The target is the protein with UniProt accession P40896: MLMPKSVALLRIRYTLEAALARGFTTVRDCGGAEGFLKAEIRQGSLNGPRLITCGHAISQTGGHGDLRSGALPASAFDSCSCHFGQVGVVADGVPECYKAAREEFRRGADFIKIMGGGGVASPTDKISNKQFCDDEIKALVDVANSYHTYVTAHAYTAEAIQNCIKLGVKGIEHGNLLDERTAELMAELGCYLTPTLVTYKVMGSDQFSAFLGPENSRKNTEVLYKGIDAMKIAQKKKVKICFGSDLLGPLYGYQTQEFRIRGKVQTTQEILLSATVTPAEMNGLGDKLGQIKPGFIADLLMMKSNPLDDITILDEPESNILFVMKEGRIY

The starting design is a 99-residue minibinder: GDEVRIEIYIYPGVSPQLAELLKEALKLLKKEFGAELEVEIRVENGIIRLEVRIDSPEAERLRMAIIELLFELIYALMEGDPEAIERALRELKELLDEL

Modelled complex:
């Protein structure tokens, strides 16, 4: 990251305030949002959604989260990068994995994010070398279990996904090349999938395709369509699906387009549940969030139109959201 | 007529218990305000559809205030605080009495 850490932190404030205004009252960050931001939001010093954070994504040396690269946050063919300047830490071997995961929890993390597979590379490469040895993944899972929470993993391919979930990883980020057998296994094991299709659509747009070049633009389009197919497979096999966008920096404003993209694959009710009940359950908050119910936390949207009739109204929040309530306070 | 129609949708999904509490609260408001106020609440696949019709064209200038107080009533019902519920209903009635 070329941006100074102090500038990145100032941009976090804008990003969080904008996300809340778009109706996201709770956000799960998969790298870069430090635990102290939760305290600042809770105290009222910073307006923003409730944060569920992993701190830093944990990667092996030379792995997907070993970010020694430039200003562009994410490529559809490379890594899922985070919204913030310092997104990952490196750990090699079982003792370092123990320490890295424990350090993130010490700093306030709610869960552990790992890079369980590589990004989409050139046409000559497969998406993943196996990242981390099995003992390393198991070590990370053991630490998360001792804190009564979970590990989620960046993974695209069926093989990387199966390796992770067989070792106890609870969540899969992206999963664009998921196949039917993998989806069956995810459903059997109670795993969660968080597709993030909008990031590939945005990176393929006229505004941003210059960063990809012609071949990478073609691969990005294929990854988008394969991700749509993977979501259909996951839906058919009853995998628990959460809502995610994986947008970074100046791209964060496109996050609501994920609603529109999912409208081509899921019913409106399925999409709404993926953004409320299912992620609340994944994060151990199913008794407190995700529904309007006596005793639940008052996170509410008041809207002009019924999203069950047309999910795309959520992609137009300025026109359709009248009020956002978080913890009983109108923003 | 020149009635003002306020139709809003509240997300995320609502439990049947809260929907019934909201219906009961709004019935009390309608009883006090009479025929000039019509309230319809419907729950469709968990989404609250709330329609308020006010037989007074002047209610348009109060539209956002009415909506905000309806939102506060829902919050009070989620908290289960009888005094907060009564206060929200009273504020709604006072606002509507200006018509």
């Amino acid at each position: 990251m070329l941006m100074p850490k102090s500038v990145a932190l100032l941009r976090i404030r804008y990003t969080l305030e904008a996300a809340l205004a778009r109706g996201f009252t709770t956000v799960r960050d998969c790298g870069g949002a430090e635990g102290f931001l939760k305290a600042e939001i809770r105290q009222g010093s910073l307006n923003g959604p409730r944060l569920i954070t992993c701190g830093h994504a944990i990667s092996q040396t030379g792995g997907h989260g070993d970010l020694r690269s430039g200003a562009l946050p994410a490529s559809a063919f490379d890594s899922c990068s985070c919204h913030f300047g310092q997104v990952g830490v490196v750990a090699d071997g079982v003792p370092e994995c123990y320490k890295a995961a424990r350090e993130e929890f010490r700093r306030g993390a709610d869960f552990i994010k790992i890079m369980g597979g590589g990004g989409v590379a050139s046409p000559t490469d497969k998406i993943s070398n196996k990242q981390f040895c099995d003992d390393e993944i198991k070590a990370l899972v053991d630490v998360a279990n001792s804190y009564h929470t979970y590990v989620t993993a960046h993974a695209y391919t069926a093989e990387a996904i199966q390796n992770c979930i067989k070792l106890g990883v609870k969540g899969i980020e992206h999963g664009n090349l998921l196949d039917e057998r993998t989806a069956e296994l995810m459903a059997e094991l109670g795993c969660y999938l968080t597709p993030t299709l909008v990031t590939y659509k945005v990176m393929g747009s006229d505004q941003f395709s210059a960063f990809l070049g012609p071949e990478n633009s073609r691969k990005n389009t294929e990854v988008l369509y394969k991700g749509i197919d993977a979501m259909k497979i996951a839906q058919k096999k009853k995998v628990k699906i959460c809502f995610g966008s994986d947008l970074l920096g100046p791209l964060y404003g496109y996050q609501t387009q994920e609603f529109r993209i999912r409208g081509k694959v899921q019913t409106t009710q399925e999409i709404l549940l993926s953004a409320t009940v299912t992620p609340a359950e994944m994060n151990g908050l199913g008794d407190k969030l995700g529904q309007i119910k006596p005793g639940f936390i008052a996170d509410l949207l008041m809207m002009k139109s019924n999203p069950l009739d047309d999910i795309t109204i959520l992609d137009e929040p300025e026109s359709n959201i009248l009020f956002v309530m978080k913890e009983g306070r109108i923003y | 007529g020149d009635e003002v129609r306020i139709e809003i949708y509240i997300y995320p999904g609502v439990s049947p218990q809260l929907a019934e509490l909201l219906k009961e609260a709004l019935k009390l408001l309608k009883k006090e305000f009479g025929a000039e106020l019509e309230v319809e609440i419907r729950v469709e696949n968990g989404i609250i559809r709330l329609e308020v019709r006010i037989d007074s064209p002047e209610a348009e200038r109060l539209r956002m205030a009415i909506i905000e107080l309806l939102f506060e009533l829902i919050y009070a019902l989620m908290e289960g605080d009888p005094e907060a519920i009564e206060r929200a209903l009273r504020e709604l009635k006072e606002l509507l009495d200006e018509l």

The site centers on target strands bearing the nonpolar L300, M302, F323 and M325, beside a loop that includes I292 and P294. The binder's first strand pairs with the backbone of target L301 and M303, its next loop follows target I292, and its second helix covers the nonpolar patch.

All structures and effects on binding described here are computed, not measured. Each variant carries substitutions in the binder and is compared with the parent, the best design up to that point.

## Position 64

What does M64Q do in the second helix? The variant is predicted to bind worse, though with some doubt. Binder M64 rests against target F323, and a polar amide may suit that ring less well than methionine does. No reliable complex emerges to test the idea, and the parent stays.

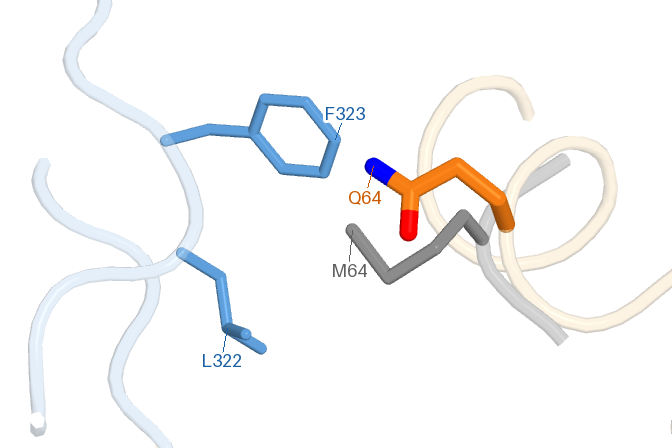
M64Q beside target L322 and F323, with the old side chain in gray, the new one in orange and target residues in blue. Only one of the repeated predictions is pictured each time, with dashes for its possible hydrogen bonds; some don't hold up in repeat predictions, and the text doesn't count them.

## Positions 7 and 9

How does the first strand respond to E7K with Y9F? Predicted binding is greatly reduced, so neither is kept. In the parent, E7 only grazes target K304, while Y9 hydrogen-bonds backbone to backbone with target M303 and lies against K304, S305 and N306. The variant cannot be placed with confidence. A positive charge near target K304 could be responsible, as could the loss of a hydroxyl beside a polar loop.

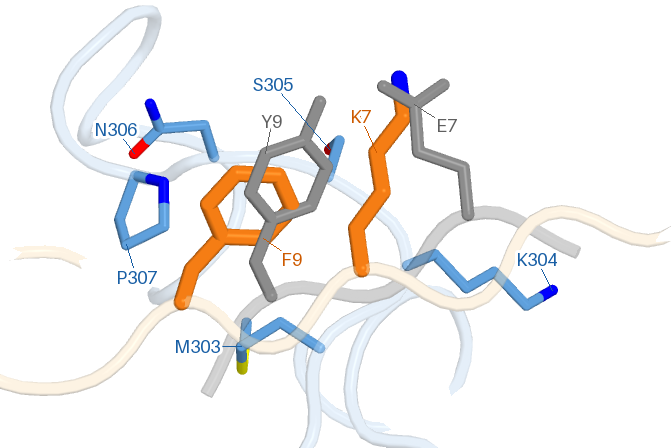
E7K and Y9F, with target residues M303 through P307.

## Positions 64 and 68

What if M64E and E68M swap a methionine and a glutamate along the second helix? This variant is predicted to bind better and becomes the parent. Binder E64 still touches target F323. At position 68, glutamate lies against target F323 and I330, whereas methionine here contacts only I330, and binder I67 also loses touch with target L322. Replacing a charge beside the nonpolar I330 plausibly helps, but neither substitution is tested alone.

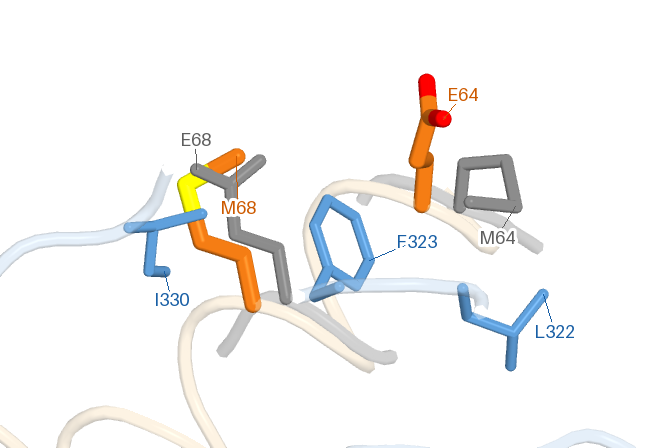
M64E and E68M near target L322, F323 and I330.

## Position 15

How does S15Y fare in the binder's loop? It is computed to be strongly unfavorable and is dropped. Binder S15 makes a backbone hydrogen bond with target I292 and sits against K293. With tyrosine there is no dependable model of the complex, perhaps because a large ring cannot fit where the backbones approach so closely.

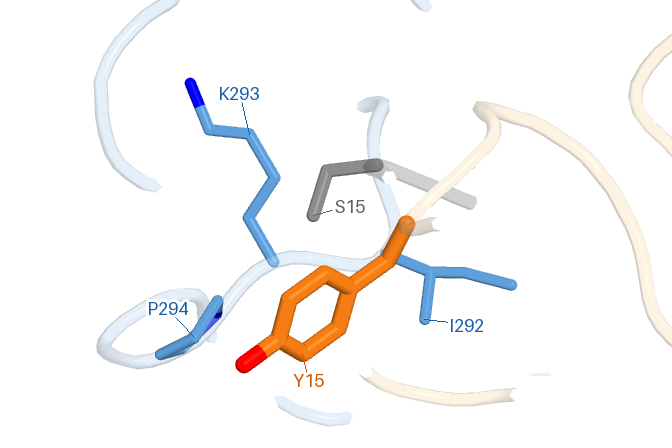
S15Y alongside target I292, K293 and P294.

## Positions 17 and 75

What follows from combining Q17L and Y75N? The result is expected to be a much weaker binder, and the parent stands. Binder Q17 touches target P294, and Y75 spreads over target A298, M325 and G328. Short, polar asparagine is unlikely to cover the same surface as a ring. Still, the variant's placement is uncertain, and Q17L may share the blame.

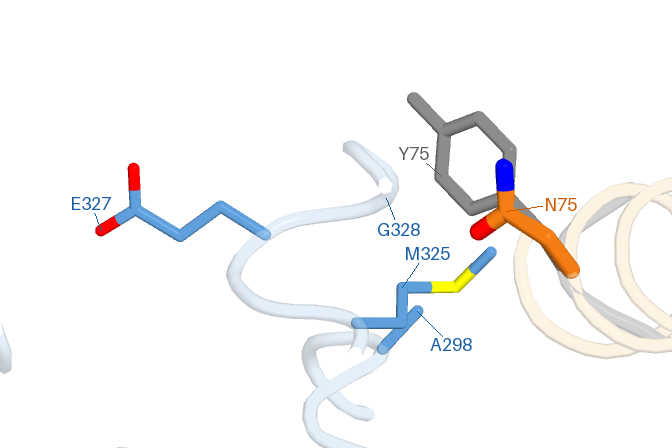
Y75N with target A298, M325, E327 and G328.

## Position 12

What is the effect of P12K, just after the first strand? Predicted binding falls sharply, so proline stays. Binder P12 nestles among target T276, G290, Q291, I292 and L300, while the lysine variant has no trustworthy pose. Compact, rigid proline probably both fills this recess and shapes the loop, roles that a long, charged side chain would play poorly.

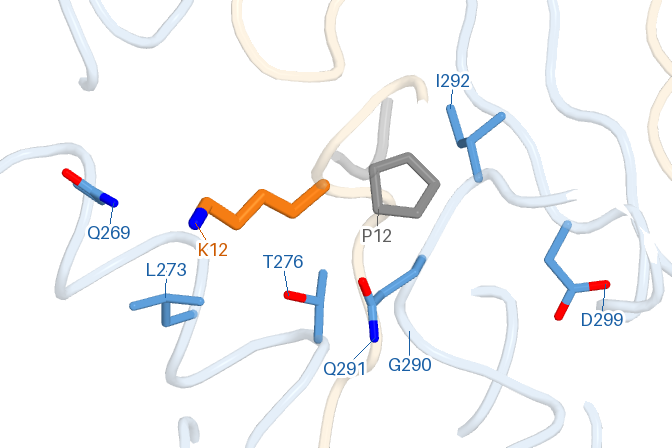
P12K among target residues including T276, G290, Q291 and I292.

## Position 64 again

Does E64T change the picture in the second helix? The variant is predicted to bind far worse, and E64 is retained. Glutamate lies against target F323, but threonine's contacts cannot be assigned reliably. Threonine is shorter and branches near the backbone, which may cost both reach and helix stability. That would not explain the probable setback with glutamine, tried when position 68 was still glutamate.

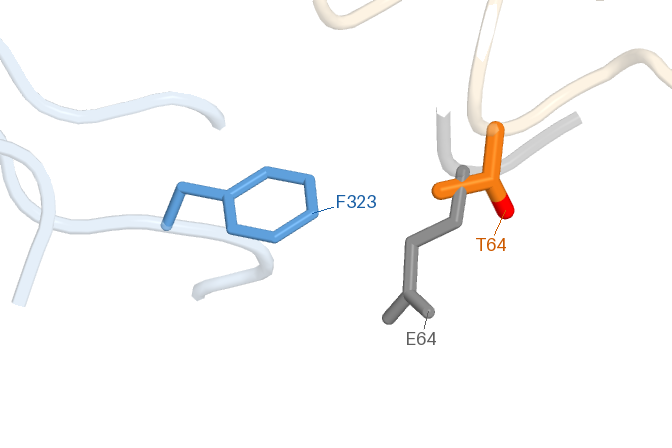
E64T next to target F323.

## Positions 17 and 67

How do Q17E and I67L perform together? Predicted binding is greatly improved, and both pass into the new parent. Binder residue 17 touches target P294 before and after. Residue 67 keeps target M302 but gives up F323, so the contacts do not explain the gain. Leucine generally suits a helix better than isoleucine, and glutamate might complement nearby target K293, but their contributions cannot be separated.

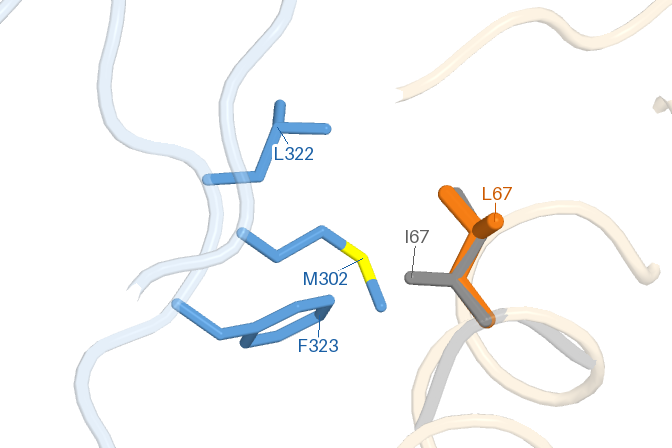
I67L facing target M302, L322 and F323.

## Position 7

What happens with E7G alone? It is computed to be highly unfavorable and is not carried forward. Binder E7 hardly reaches target K304, and the variant yields no convincing complex, so contacts offer little explanation. Glycine's flexibility may destabilize the strand that has to pair with the target.

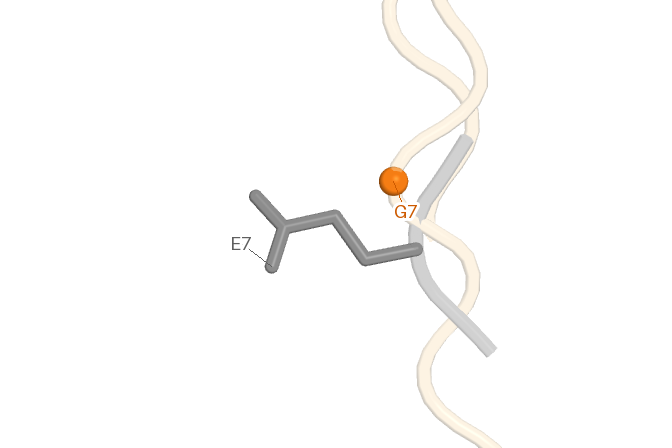
E7G, with no target residue close enough to be drawn.

## Position 10

What does the larger side chain of I10F bring? A much weaker binder is expected, so I10 remains. Isoleucine touches target I292 and M302, whereas phenylalanine keeps only I292. Binder I8 also leaves target M302, and binder Y9 loses its backbone bond to target M303 and its contact with K304. Binder Y11 gains contacts with target Q269 and L273, including a hydrogen bond to the Q269 backbone. The ring seems to push the strand out of place.

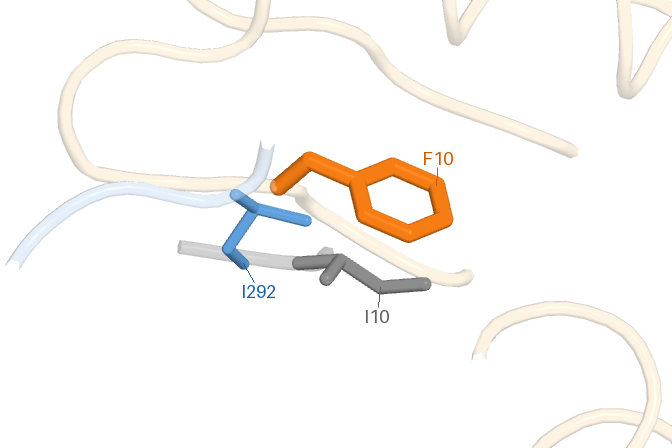
I10F near target I292, with the old binder laid onto the new pose.

## Position 11

What comes of removing a hydroxyl through Y11F? The variant is predicted to bind better and takes over as parent. The hydrogen bond from tyrosine to the backbone of target L272 disappears. Yet F11 still lies against target L272, T276 and L301, keeps its backbone bond with L301, and adds P307. This largely nonpolar pocket appears to prefer a plain ring, even though binder E44 now approaches the like-charged target D309.

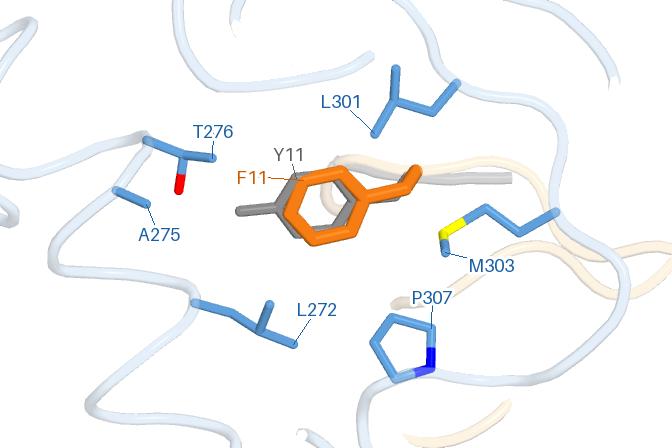
Y11F among target residues including L272, T276, L301 and P307.

## Positions 10 and 11

How does I10F behave when paired with F11V? Predicted binding is far below the parent's, and both are discarded. Again binder residues 8 and 10 lose target M302, and binder Y9 loses target M303 and K304. Binder V11 retains target L272 and P307 but loses T276 and L301, backbone bond included. A new hydrogen bond from binder N45 to target Q269 apparently cannot compensate. The repeated pattern points to I10F, leaving valine's own cost unknown.

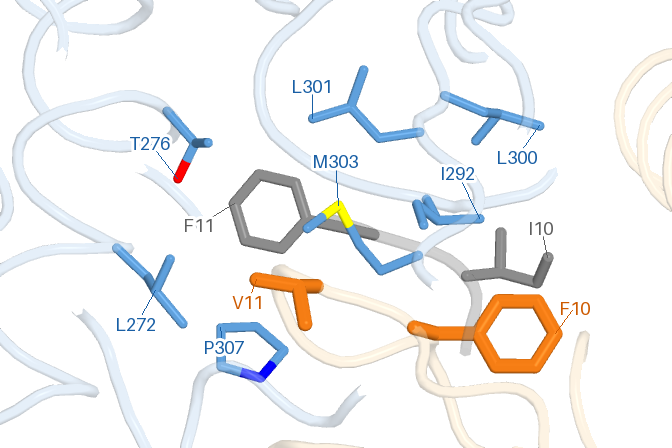
I10F and F11V with target residues including L272, I292, L301 and P307.

## Position 67

What does L67W do over the nonpolar patch? It is computed to be unfavorable, and leucine is kept. Tryptophan holds on to target M302 and adds F323. Elsewhere, binder N45 gains target L308 and binder F71 gains target V324, while binder Y9 loses target K304 and binder E44 moves away from target D309. The bulky ring may shift how the binder sits, so added contacts need not mean a better fit.

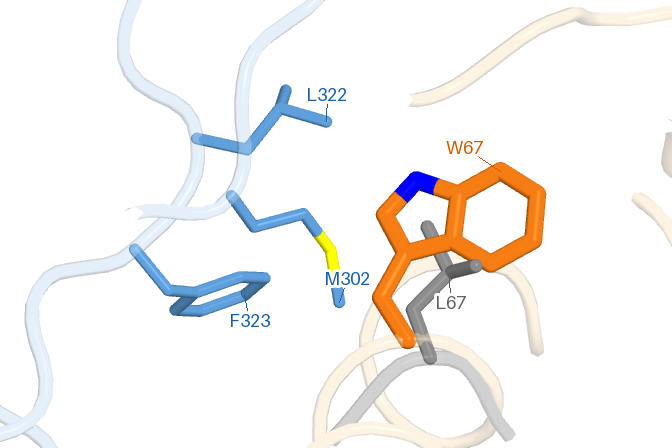
L67W against target M302, L322 and F323.

## Positions 13 and 18

Where do G13M and L18M leave the design? Predicted binding is essentially unchanged, and the parent stays. Binder M13 preserves the backbone bond to target I292 and reaches Q269 and L273. Binder M18 touches target I292, K293 and P294, just as leucine does, and binder E44 is no longer near target D309. The substitutions may each be tolerated, or their effects may cancel.

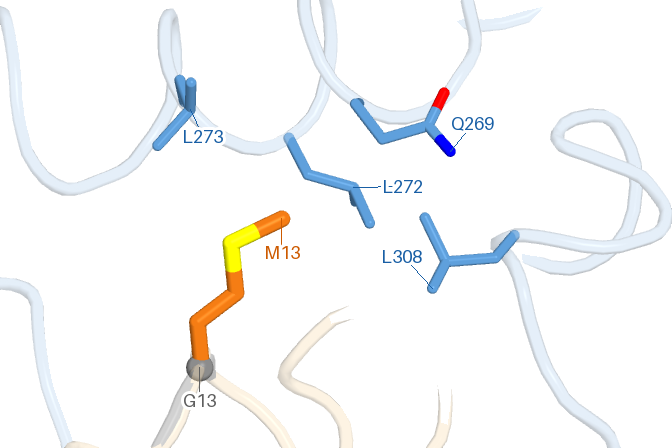
G13M near target Q269, L272, L273 and L308.

## The resulting design

The best design carries Y11F, Q17E, M64E, I67L and E68M, and is predicted to bind far better than the start, in a confidently modelled complex. Its sequence is: GDEVRIEIYIFPGVSPELAELLKEALKLLKKEFGAELEVEIRVENGIIRLEVRIDSPEAERLREAILMLLFELIYALMEGDPEAIERALRELKELLDEL

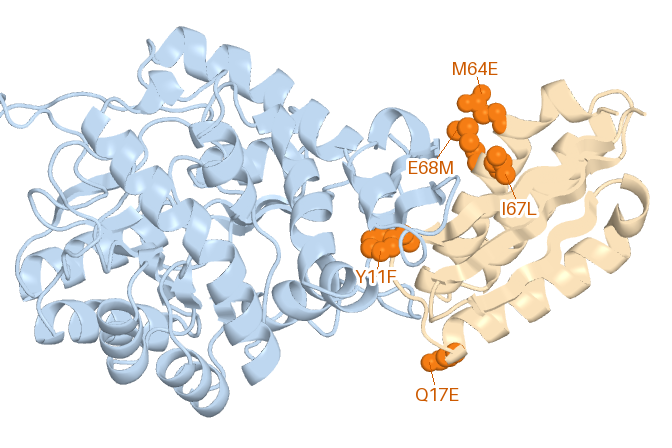
The whole final complex, with the target in pale blue, the binder in pale orange and side chains that differ from the start as orange spheres.

The predictions favor a binder strand whose residues 9 and 11 pair with the backbone of target M303 and L301, with isoleucine at 10 and phenylalanine at 11. In the following loop they favor compact P12 and small S15, with residues 13 and 15 hydrogen-bonded to the backbone of target I292.

On the second helix, the favored design covers the target's nonpolar patch with L67, M68, F71, Y75 and M78, although F71 and M78 are never varied. It has glutamates at 17 and 64, each introduced alongside another substitution.

The predictions argue against bulky rings at binder positions 10, 15 and 67, lysine at 12, glycine at 7 and threonine at 64. Overall, they favor side chains that fit the nonpolar surface while preserving the binder's shape and its backbone pairing with the target.